Scientist: The target is protein Ves from Shigella boydii serotype 18: MEYFDMRKMSVNLWRNAAGETREICTFPPAKRDFYWRASIASIAANGEFSLFPGMERIVTLLEGGEMLLESADRFNHTLKPLQPFAFAADQVVKAKLTEGQMSMDFNIMTRLDVCKAKVRIAERTFTTFGSRGGVVFVINGAWQLGDKLLTTDQGACWFDGRHTLRLLQPQGKLLFSEINWLAGHSPDQVQ

The starting design is a 90-residue minibinder: MEEEVKRVLRLVKEFAKKAKKRFGELKVEHSQGAPGLQEILLVNSKGEILLRINIYEDGVEIFLYKYEDATEEDYRVLRKFALYIYKELK

Predicted structure:
């Protein structure tokens, strides 16, 4: 179990200065050649998503202006708050911001044919399904995870186990994603 | 990659010398973080990381840290230096 606080994380500054990325975790940990990765991007200008051949990307708008995501002949999609959108990361996808507004989004990438993620927004206490990987990020409210209290902009990631997220107040929202390994693949065989 | 590592090390060491008034004594650390990855750290006297540069065969990544007692101006100076490194490397 690895806890994080977005306010204390290092920030990967994009070469073009149009945005910044906070890496939550990768599997294997701290590897550029990963099977899955969770991150938060802060985007301040129109631009393109980086290409990651062989990967699927799920983007969820957390805060700020809606974004128009365009891929030539394949899709034209308005990314709305807390509504995950998945696409194959081997294509050029342009992001267009709403009239100069900044946007902040959660990203999870998984290697096609090896593992798969789903992103959900939780509004009440729940227990995870015991998948071999997962991430939670508190949007608002107070959430108990084991002995740890998590509040806005805090979260955790794990690579094994079943975990309970308890909502301690009448209202709250938490982004949650679990990683499911496909047939013939296991995190125990990663070198 | 060796030429890129030498170039970045020179830039960071020069910055550490010139920025003593603002940041105090700074240490430049270089290590192999993983296969195909060279890491350069700028660390203050308290042991806090201010800047991390990851150098790969196919690119460079620069990370800025929110260390304790950093002012907004300190962060802006570090950010400006990070963008300068990017410009020097293409």
């Amino acid at each position: 179990m690895e806890y994080f606080d977005m306010r204390k994380m290092s920030v990967n500054l994009w070469r073009n200065a149009a945005g910044e990325t906070r890496e939550i975790c990768t599997f294997p940990p701290a590897k550029r050649d990963f099977y899955w990765r969770a991150s938060i991007a802060s985007i301040a200008a129109n631009g393109e998503f980086s290409l990651f051949p062989g990967m699927e990307r799920i983007v969820t708008l957390l805060e700020g202006g809606e974004m128009l995501l365009e891929s030539a002949d394949r899709f034209n999609h308005t990314l709305k708050p807390l509504q995950p959108f998945a696409f194959a990361a081997d294509q050029v996808v342009k992001a267009k911001l709403t009239e100069g507004q900044m946007s902040m989004d959660f990203n999870i990438m998984t290697r096609l044919d090896v593992c798969k993620a789903k992103v959900r927004i939780a509004e009440r206490t729940f227990t995870t399904f015991g998948s071999r990987g997962g991430v939670v990020f508190v949007i608002n409210g107070a959430w108990q995870l084991g002995d740890k209290l998590l509040t806005t902009d805090q979260g955790a990631c794990w690579f094994d186990g079943r975990h309970t997220l308890r909502l301690l107040q009448p209202q709250g929202k938490l982004l949650f994603s679990e990683i499911n390994w496909l047939a013939g693949h296991s995190p125990d065989q990663v070198q | 990659m060796e030429e890129e590592v030498k170039r970045v090390l020179r830039l960071v060491k020069e910055f550490a010398k010139k920025a003593k008034k603002r940041f105090g004594e700074l240490k430049v650390e270089h290590s192999q973080g993983a296969p195909g990855l060279q890491e350069i750290l700028l660390v203050n006297s308290k042991g806090e990381i201010l800047l991390r540069i990851n150098i790969y065969e196919d690119g460079v990544e620069i990370f800025l840290y929110k260390y304790e007692d950093a002012t907004e101006e300190d962060y802006r100076v570090l950010r400006k230096f990070a963008l300068y490194i990017y410009k020097e490397l293409k």

Where do they meet?

Colleague: The binder's fourth strand pairs with a target strand, the backbones of binder I62 and L64 hydrogen-bonding to target L13 and V11. The binder's second helix lies against target L13 and the loop residues R15, A17 and E20, while binder Y56 and D58 meet target R32, also in a loop. These structures and all the binding changes are computed by a model, not measured.

Scientist: I can only afford candidates that improve binding. Does Y56A with F63Y and K66N qualify? Binder Y56 rests on target R32, F63 lies against V11 and N12, and K66 grazes R7.

Colleague: It doesn't; predicted binding goes down, and no reliable bound structure emerges. Removing the ring beside target R32 may contribute, but the replacements can't be separated.

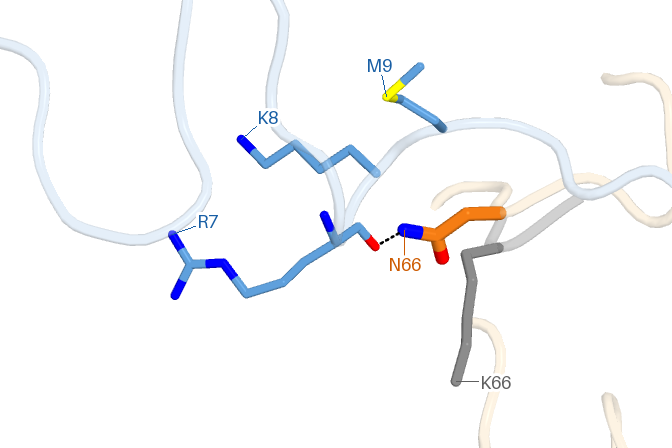
Binder K66N near target R7, K8 and M9, with the old side chain gray, the new one orange and target residues blue. Dashes in these pictures mark polar contacts in a single prediction; the text follows the consensus of the predictions, so the two can differ.

Scientist: What's the likely effect of L64Y with A82K? Binder L64 pairs with target V11, and A82, in the second helix, brushes target L13.

Colleague: Likely a large loss in binding, with no convincing placement. A long, charged lysine may fit poorly beside the target's nonpolar L13, though this pair alone can't establish that.

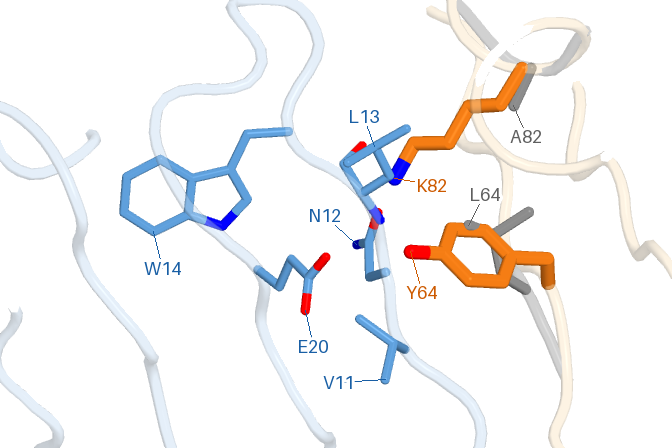
L64Y and A82K laid onto the incumbent's pose, near target V11, L13 and E20.

Scientist: Binder D58, in a loop, forms a salt bridge with target R32. Does D58L enhance binding?

Colleague: No, it reduces predicted binding and leaves the pose uncertain. Leucine can't complement arginine's positive charge, so the missing salt bridge is the probable cause.

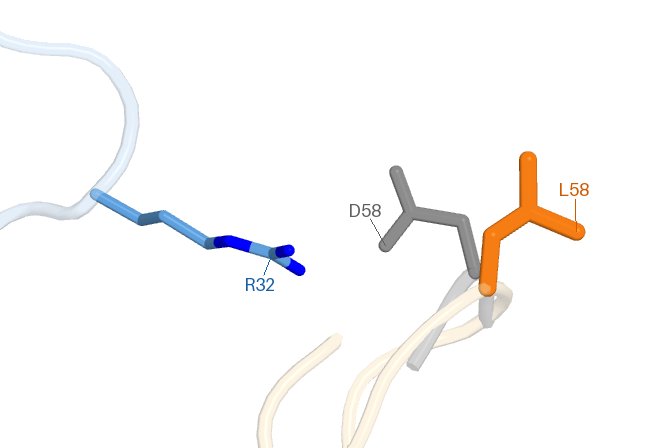
D58L laid onto the incumbent's pose, beside target R32.

Scientist: Are A34I, L64Y and K66R together likely to strengthen binding? Binder A34, in the first strand, has no lasting contact; L64 pairs with target V11, and loop residue K66 skims target R7.

Colleague: No, probably neutral. Binder Y64 keeps the backbone pairing, leans on target V11 and E20, and hydrogen-bonds to E20. Binder R66 reaches target R7 and K8, while I34 stays uninvolved. The gains may be offset because R66 nears the target's positive R22 and binder R79 leaves target L13. Tyrosine being tolerated here makes A82K the likelier culprit earlier.

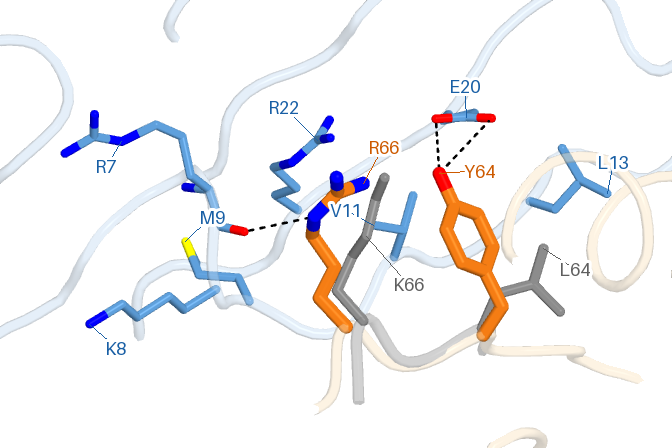
K66R and L64Y among target R7, K8, V11, E20 and R22.

Scientist: Would you expect L64F with Y86F to loosen the binder's hold? L64 pairs with target V11. Binder Y86, in the second helix, hydrogen-bonds to the backbone of target L13, rests against R15 and bonds to it through its own backbone.

Colleague: Yes, the modelled hold loosens greatly, with no dependable pose. Phenylalanine lacks the hydroxyl that reaches target L13, so I suspect Y86F, without clearing L64F.

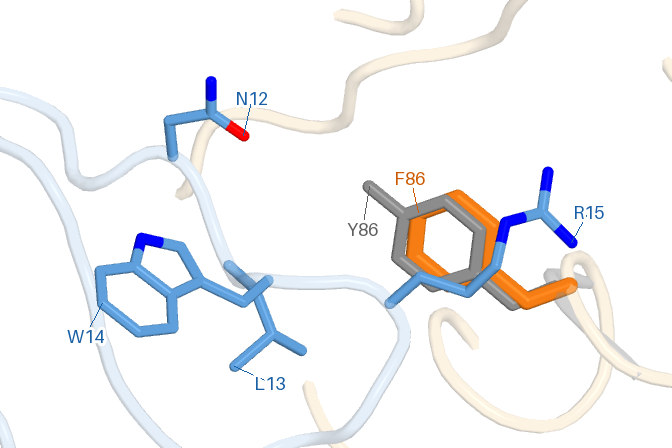
Y86F laid onto the incumbent's pose, near target L13 and R15.

Scientist: How would you categorise the effect of R52A, E61Y and F63L on affinity? In the binder's sheet, R52 grazes target S10, E61 hydrogen-bonds to N12, and F63 covers V11 and N12.

Colleague: Strongly affinity-reducing, by prediction. The complex is too uncertain to read, but swapping glutamate for a bulky ring could disrupt the polar contact with target N12.

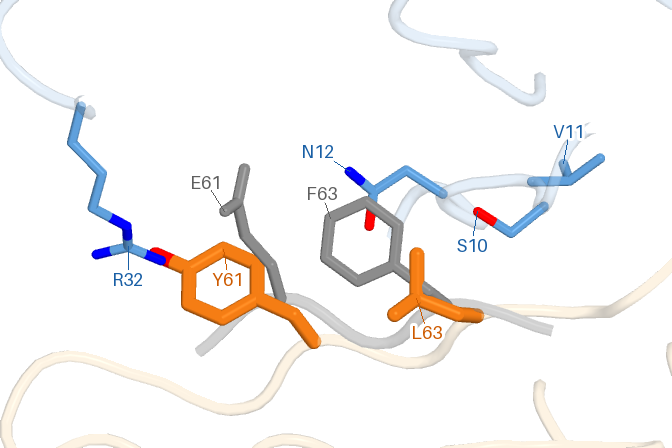
F63L and E61Y near target S10, V11, N12 and R32.

Scientist: Does E61Y with L64S earn a place in my budget? Binder E61 bonds to target N12, and L64 pairs with V11.

Colleague: It doesn't; computed binding falls sharply, without a settled pose. E61Y is shared with the previous loss, which casts suspicion on it. Serine could also give the pairing strand less nonpolar support than leucine or tyrosine.

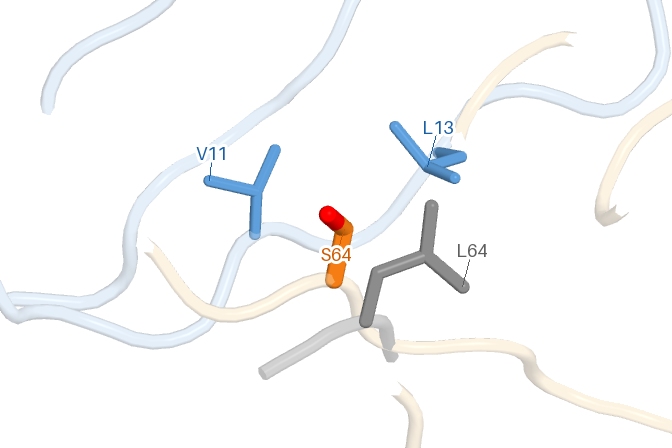
L64S beside target V11 and L13.

Scientist: What should I expect from A82P with Y86E? Binder A82 just reaches target L13, and Y86 holds L13 and R15.

Colleague: Likely a large loss, and the binder can't be placed reliably. Proline tends to break helices, and glutamate can't reproduce tyrosine's ring or hydroxyl, so either could be responsible.

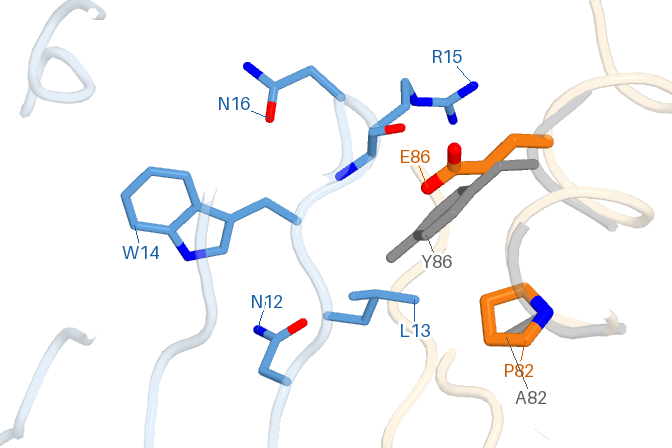
Y86E and A82P laid onto the incumbent's pose, along target N12 to N16.

Scientist: Does Y56F with K66R enhance binding? Binder Y56 lies against target R32, and K66 brushes R7.

Colleague: No, predicted binding is essentially unaltered. Binder F56 still rests on target R32, suggesting that the hydroxyl is dispensable here. Binder R66 meets target K8, but again approaches the like charge of R22.

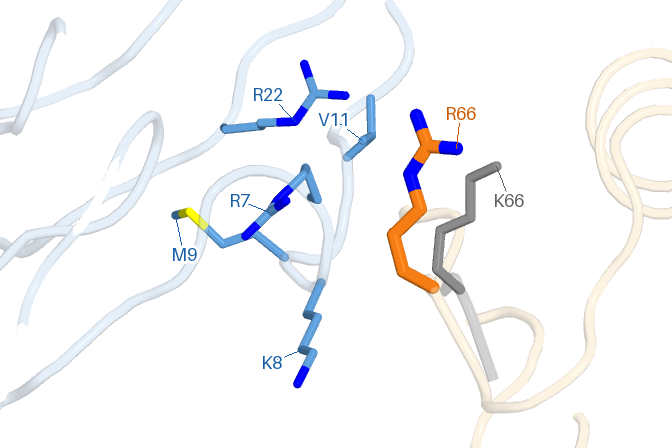
K66R near target R7, K8 and R22.

Scientist: Binder Y65, on the pairing strand, sits against target S10. Is Y65F likely to strengthen binding?

Colleague: No, probably neutral. Phenylalanine keeps that contact, so the ring appears sufficient.

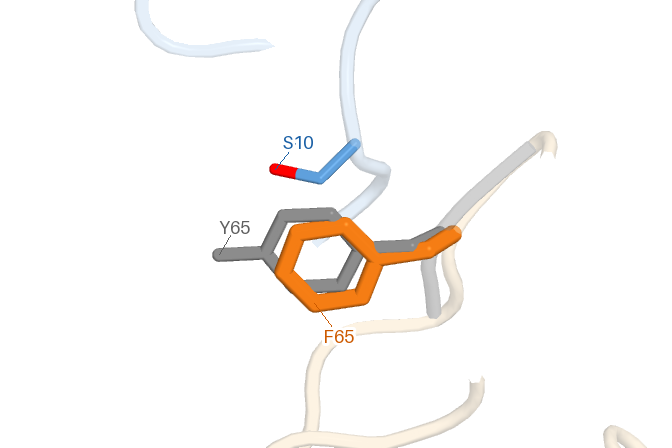
Y65F beside target S10.

Scientist: Would Y56E with I62F loosen the hold? Binder Y56 contacts target R32, and I62 pairs with L13.

Colleague: Yes, it is predicted to loosen greatly, leaving no trustworthy pose. Glutamate might attract target R32 but sacrifices the ring, and a larger residue at binder position 62 might distort the pairing strand.

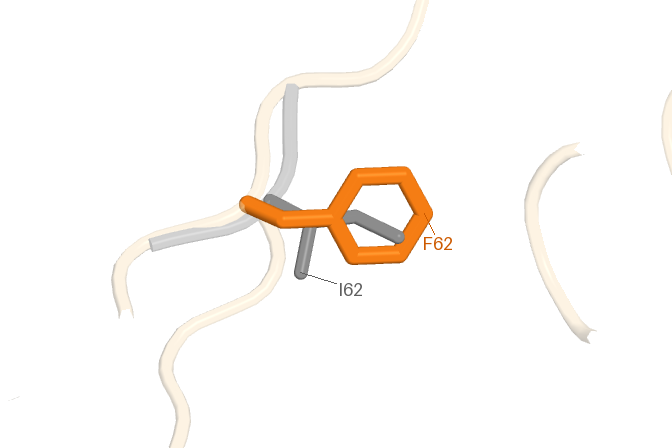
I62F laid onto the incumbent's pose, with no target residue close enough to draw.

Scientist: Categorise D58K with Y75A and Y86A. Binder D58 bridges to target R32, Y75 in the second helix skims V11 and E20, and Y86 holds L13 and R15.

Colleague: Strongly affinity-reducing in the model, with no clear bound arrangement. A positive charge now replaces the partner of target R32, and the helix loses aromatic side chains; each plausibly costs something.

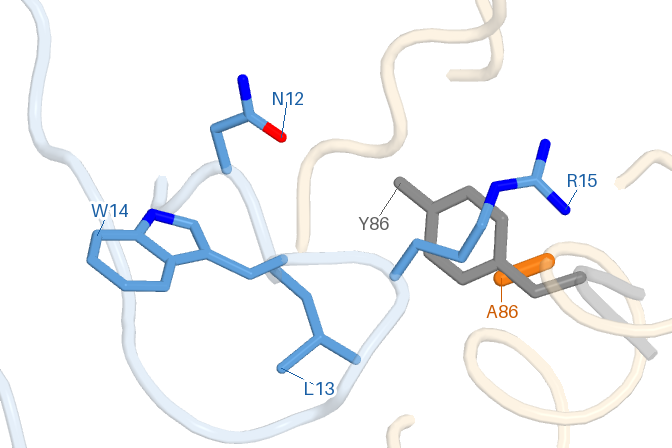
Y86A laid onto the incumbent's pose, near target L13 and R15.

Scientist: Does F63T with L83Y qualify for my budget? Binder F63 covers target V11 and N12, while L83, in the second helix, lies on L13 and A17.

Colleague: It qualifies; predicted binding goes up, and it replaces the starting design as the incumbent. Binder T63 hydrogen-bonds to target N12, and Y83 keeps leucine's partners. Elsewhere, binder E61 gains a salt bridge with target R32, and L64 settles against target L13 as R79 leaves it. A smaller, polar residue at 63 may suit this polar stretch, but neither replacement is tested alone.

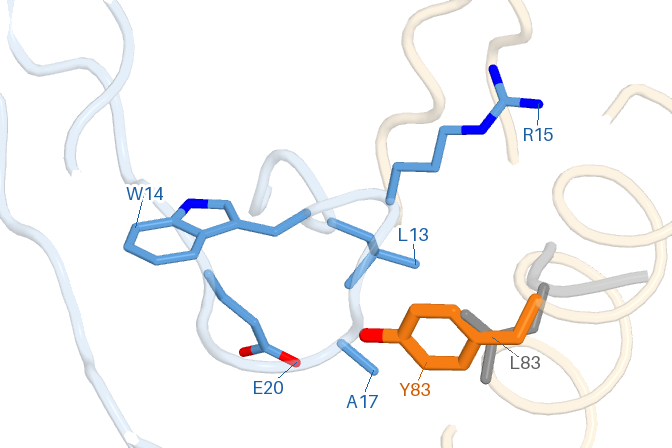
L83Y near target L13, R15, A17 and E20.

Scientist: The backbone of the binder's terminal K90 hydrogen-bonds to target R15. What's the likely effect of K90W?

Colleague: Likely a loss in binding, so lysine stays. Tryptophan lies against target R15, but the hydrogen bond disappears, and the packing apparently doesn't compensate.

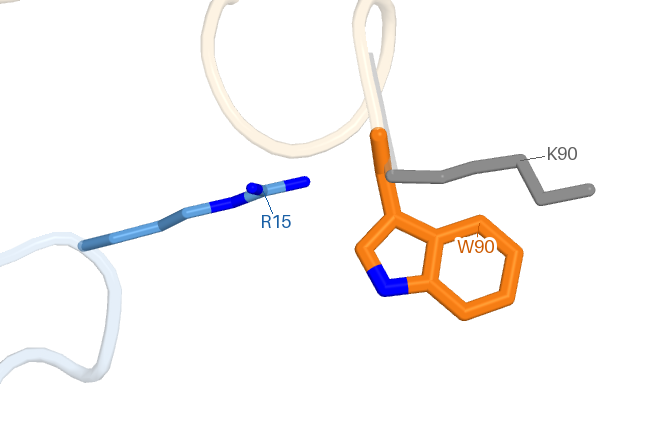
K90W beside target R15.

Scientist: Binder L89, in the same tail, only grazes target R15. Does L89V enhance binding?

Colleague: Yes, it enhances predicted binding and joins the incumbent. The backbone of V89 now hydrogen-bonds to target R15, perhaps because the shorter side chain lets the tail settle differently.

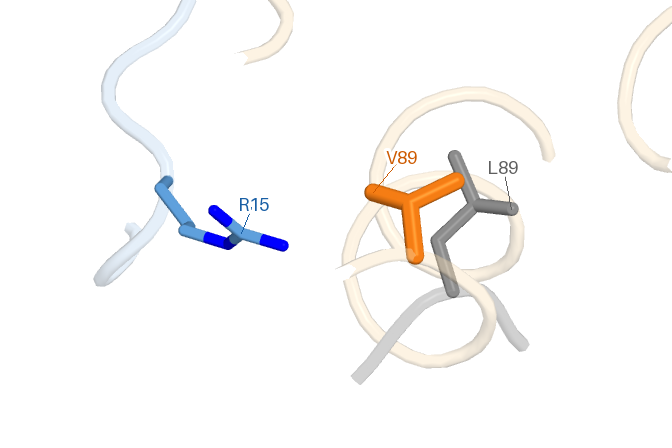
L89V beside target R15.

Scientist: Binder Y65 still rests on target S10. Is Y65F likely to strengthen this incumbent's binding?

Colleague: No, probably neutral again. The contact persists, the hydroxyl seems to add little, and the incumbent is unchanged.

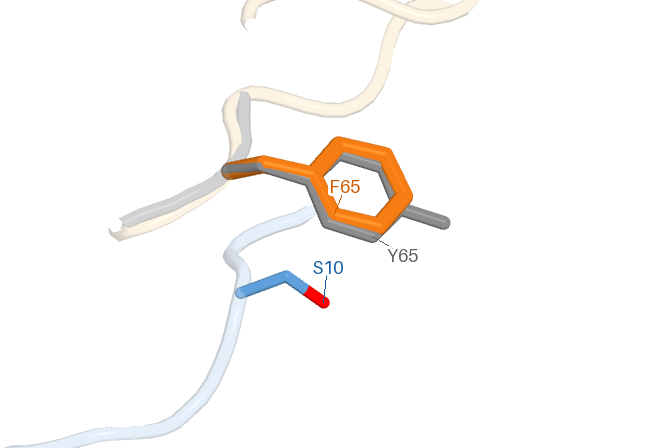
Y65F next to target S10.

Scientist: Would you expect Y56E, R79N and V89A to loosen the hold? Binder Y56 rests on target R32, R79 forms a salt bridge with E20, and V89 bonds to R15.

Colleague: Yes, the computed hold is far looser, with the pose in doubt. Asparagine gives up the charge facing target E20, and Y56E again removes the ring, though the blame can't be divided among the three.

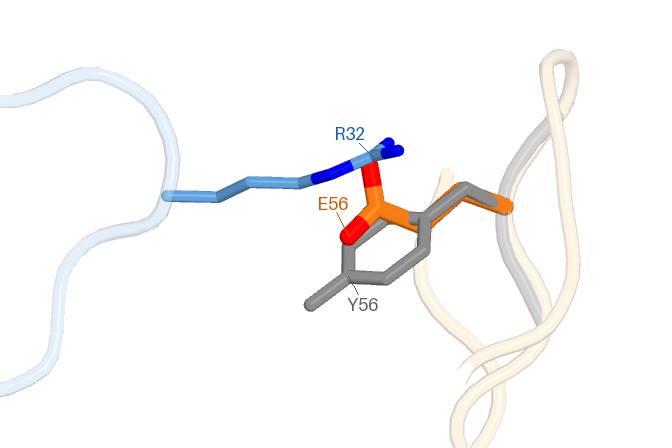
Y56E laid onto the incumbent's pose, beside target R32.

Scientist: Categorise G59D with T63E and Y65F, all on the binder's fourth strand. G59 has no persistent contact, while T63 and Y65 both lie against target S10 in this incumbent.

Colleague: Affinity-enhancing, by prediction, so all three carry forward. Binder D59 forms salt bridges with target R15 and R32, E63 touches and hydrogen-bonds to target S10, and F65 keeps its contact. Since Y65F alone is neutral, one or both acidic replacements probably supply the gain.

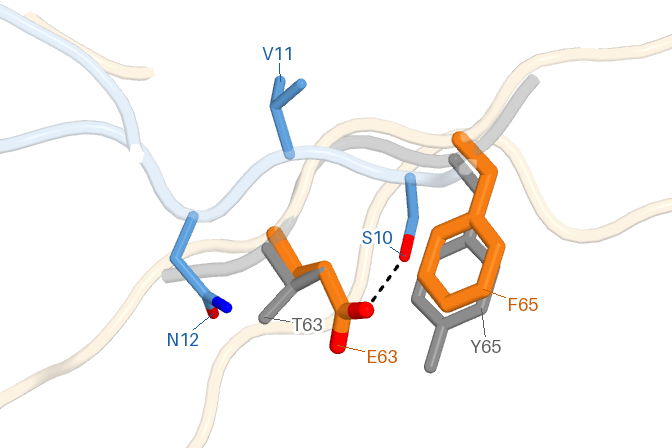
T63E and Y65F near target S10, V11 and N12.

Scientist: Which candidate is best overall?

Colleague: That one, carrying G59D, F63E, Y65F, L83Y and L89V relative to the start. Its predicted binding is far better, and its interface is modelled with confidence. Its sequence is: MEEEVKRVLRLVKEFAKKAKKRFGELKVEHSQGAPGLQEILLVNSKGEILLRINIYEDDVEIELFKYEDATEEDYRVLRKFAYYIYKEVK

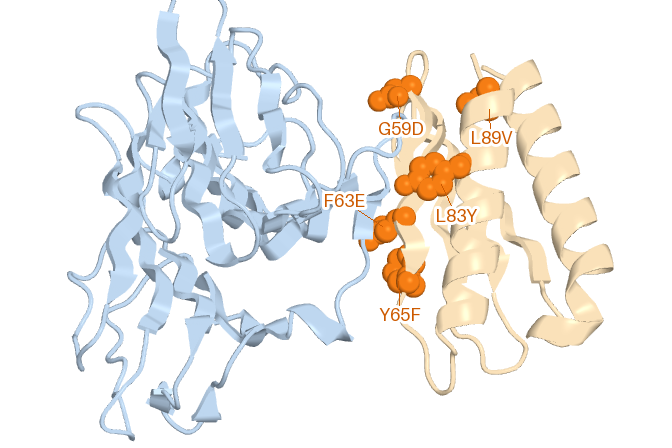
The final complex, with the target pale blue, the binder pale orange and side chains that differ from the start as orange spheres.

Scientist: What does this target want from a binder?

Colleague: The predictions favor backbone pairing of binder I62 and L64 with target L13 and V11, flanked by acidic side chains: D59 between target R15 and R32, E61 toward R32, and E63 at S10. They favor keeping rings at binder 56 and 65, against target R32 and S10, with the hydroxyls optional. On the binder's helix, they favor R79 opposite target E20, Y83 over L13 and A17, and Y86 with its hydroxyl reaching the L13 backbone. In the tail, valine at 89 helps the backbone meet target R15.

They disfavor tryptophan at binder 90 and, in the starting design, leucine in place of D58. With less certainty, because these replacements come in combinations, they also argue against losing the ring at 56, tyrosine at 61, phenylalanine at 62, lysine or proline at 82, and replacing Y86.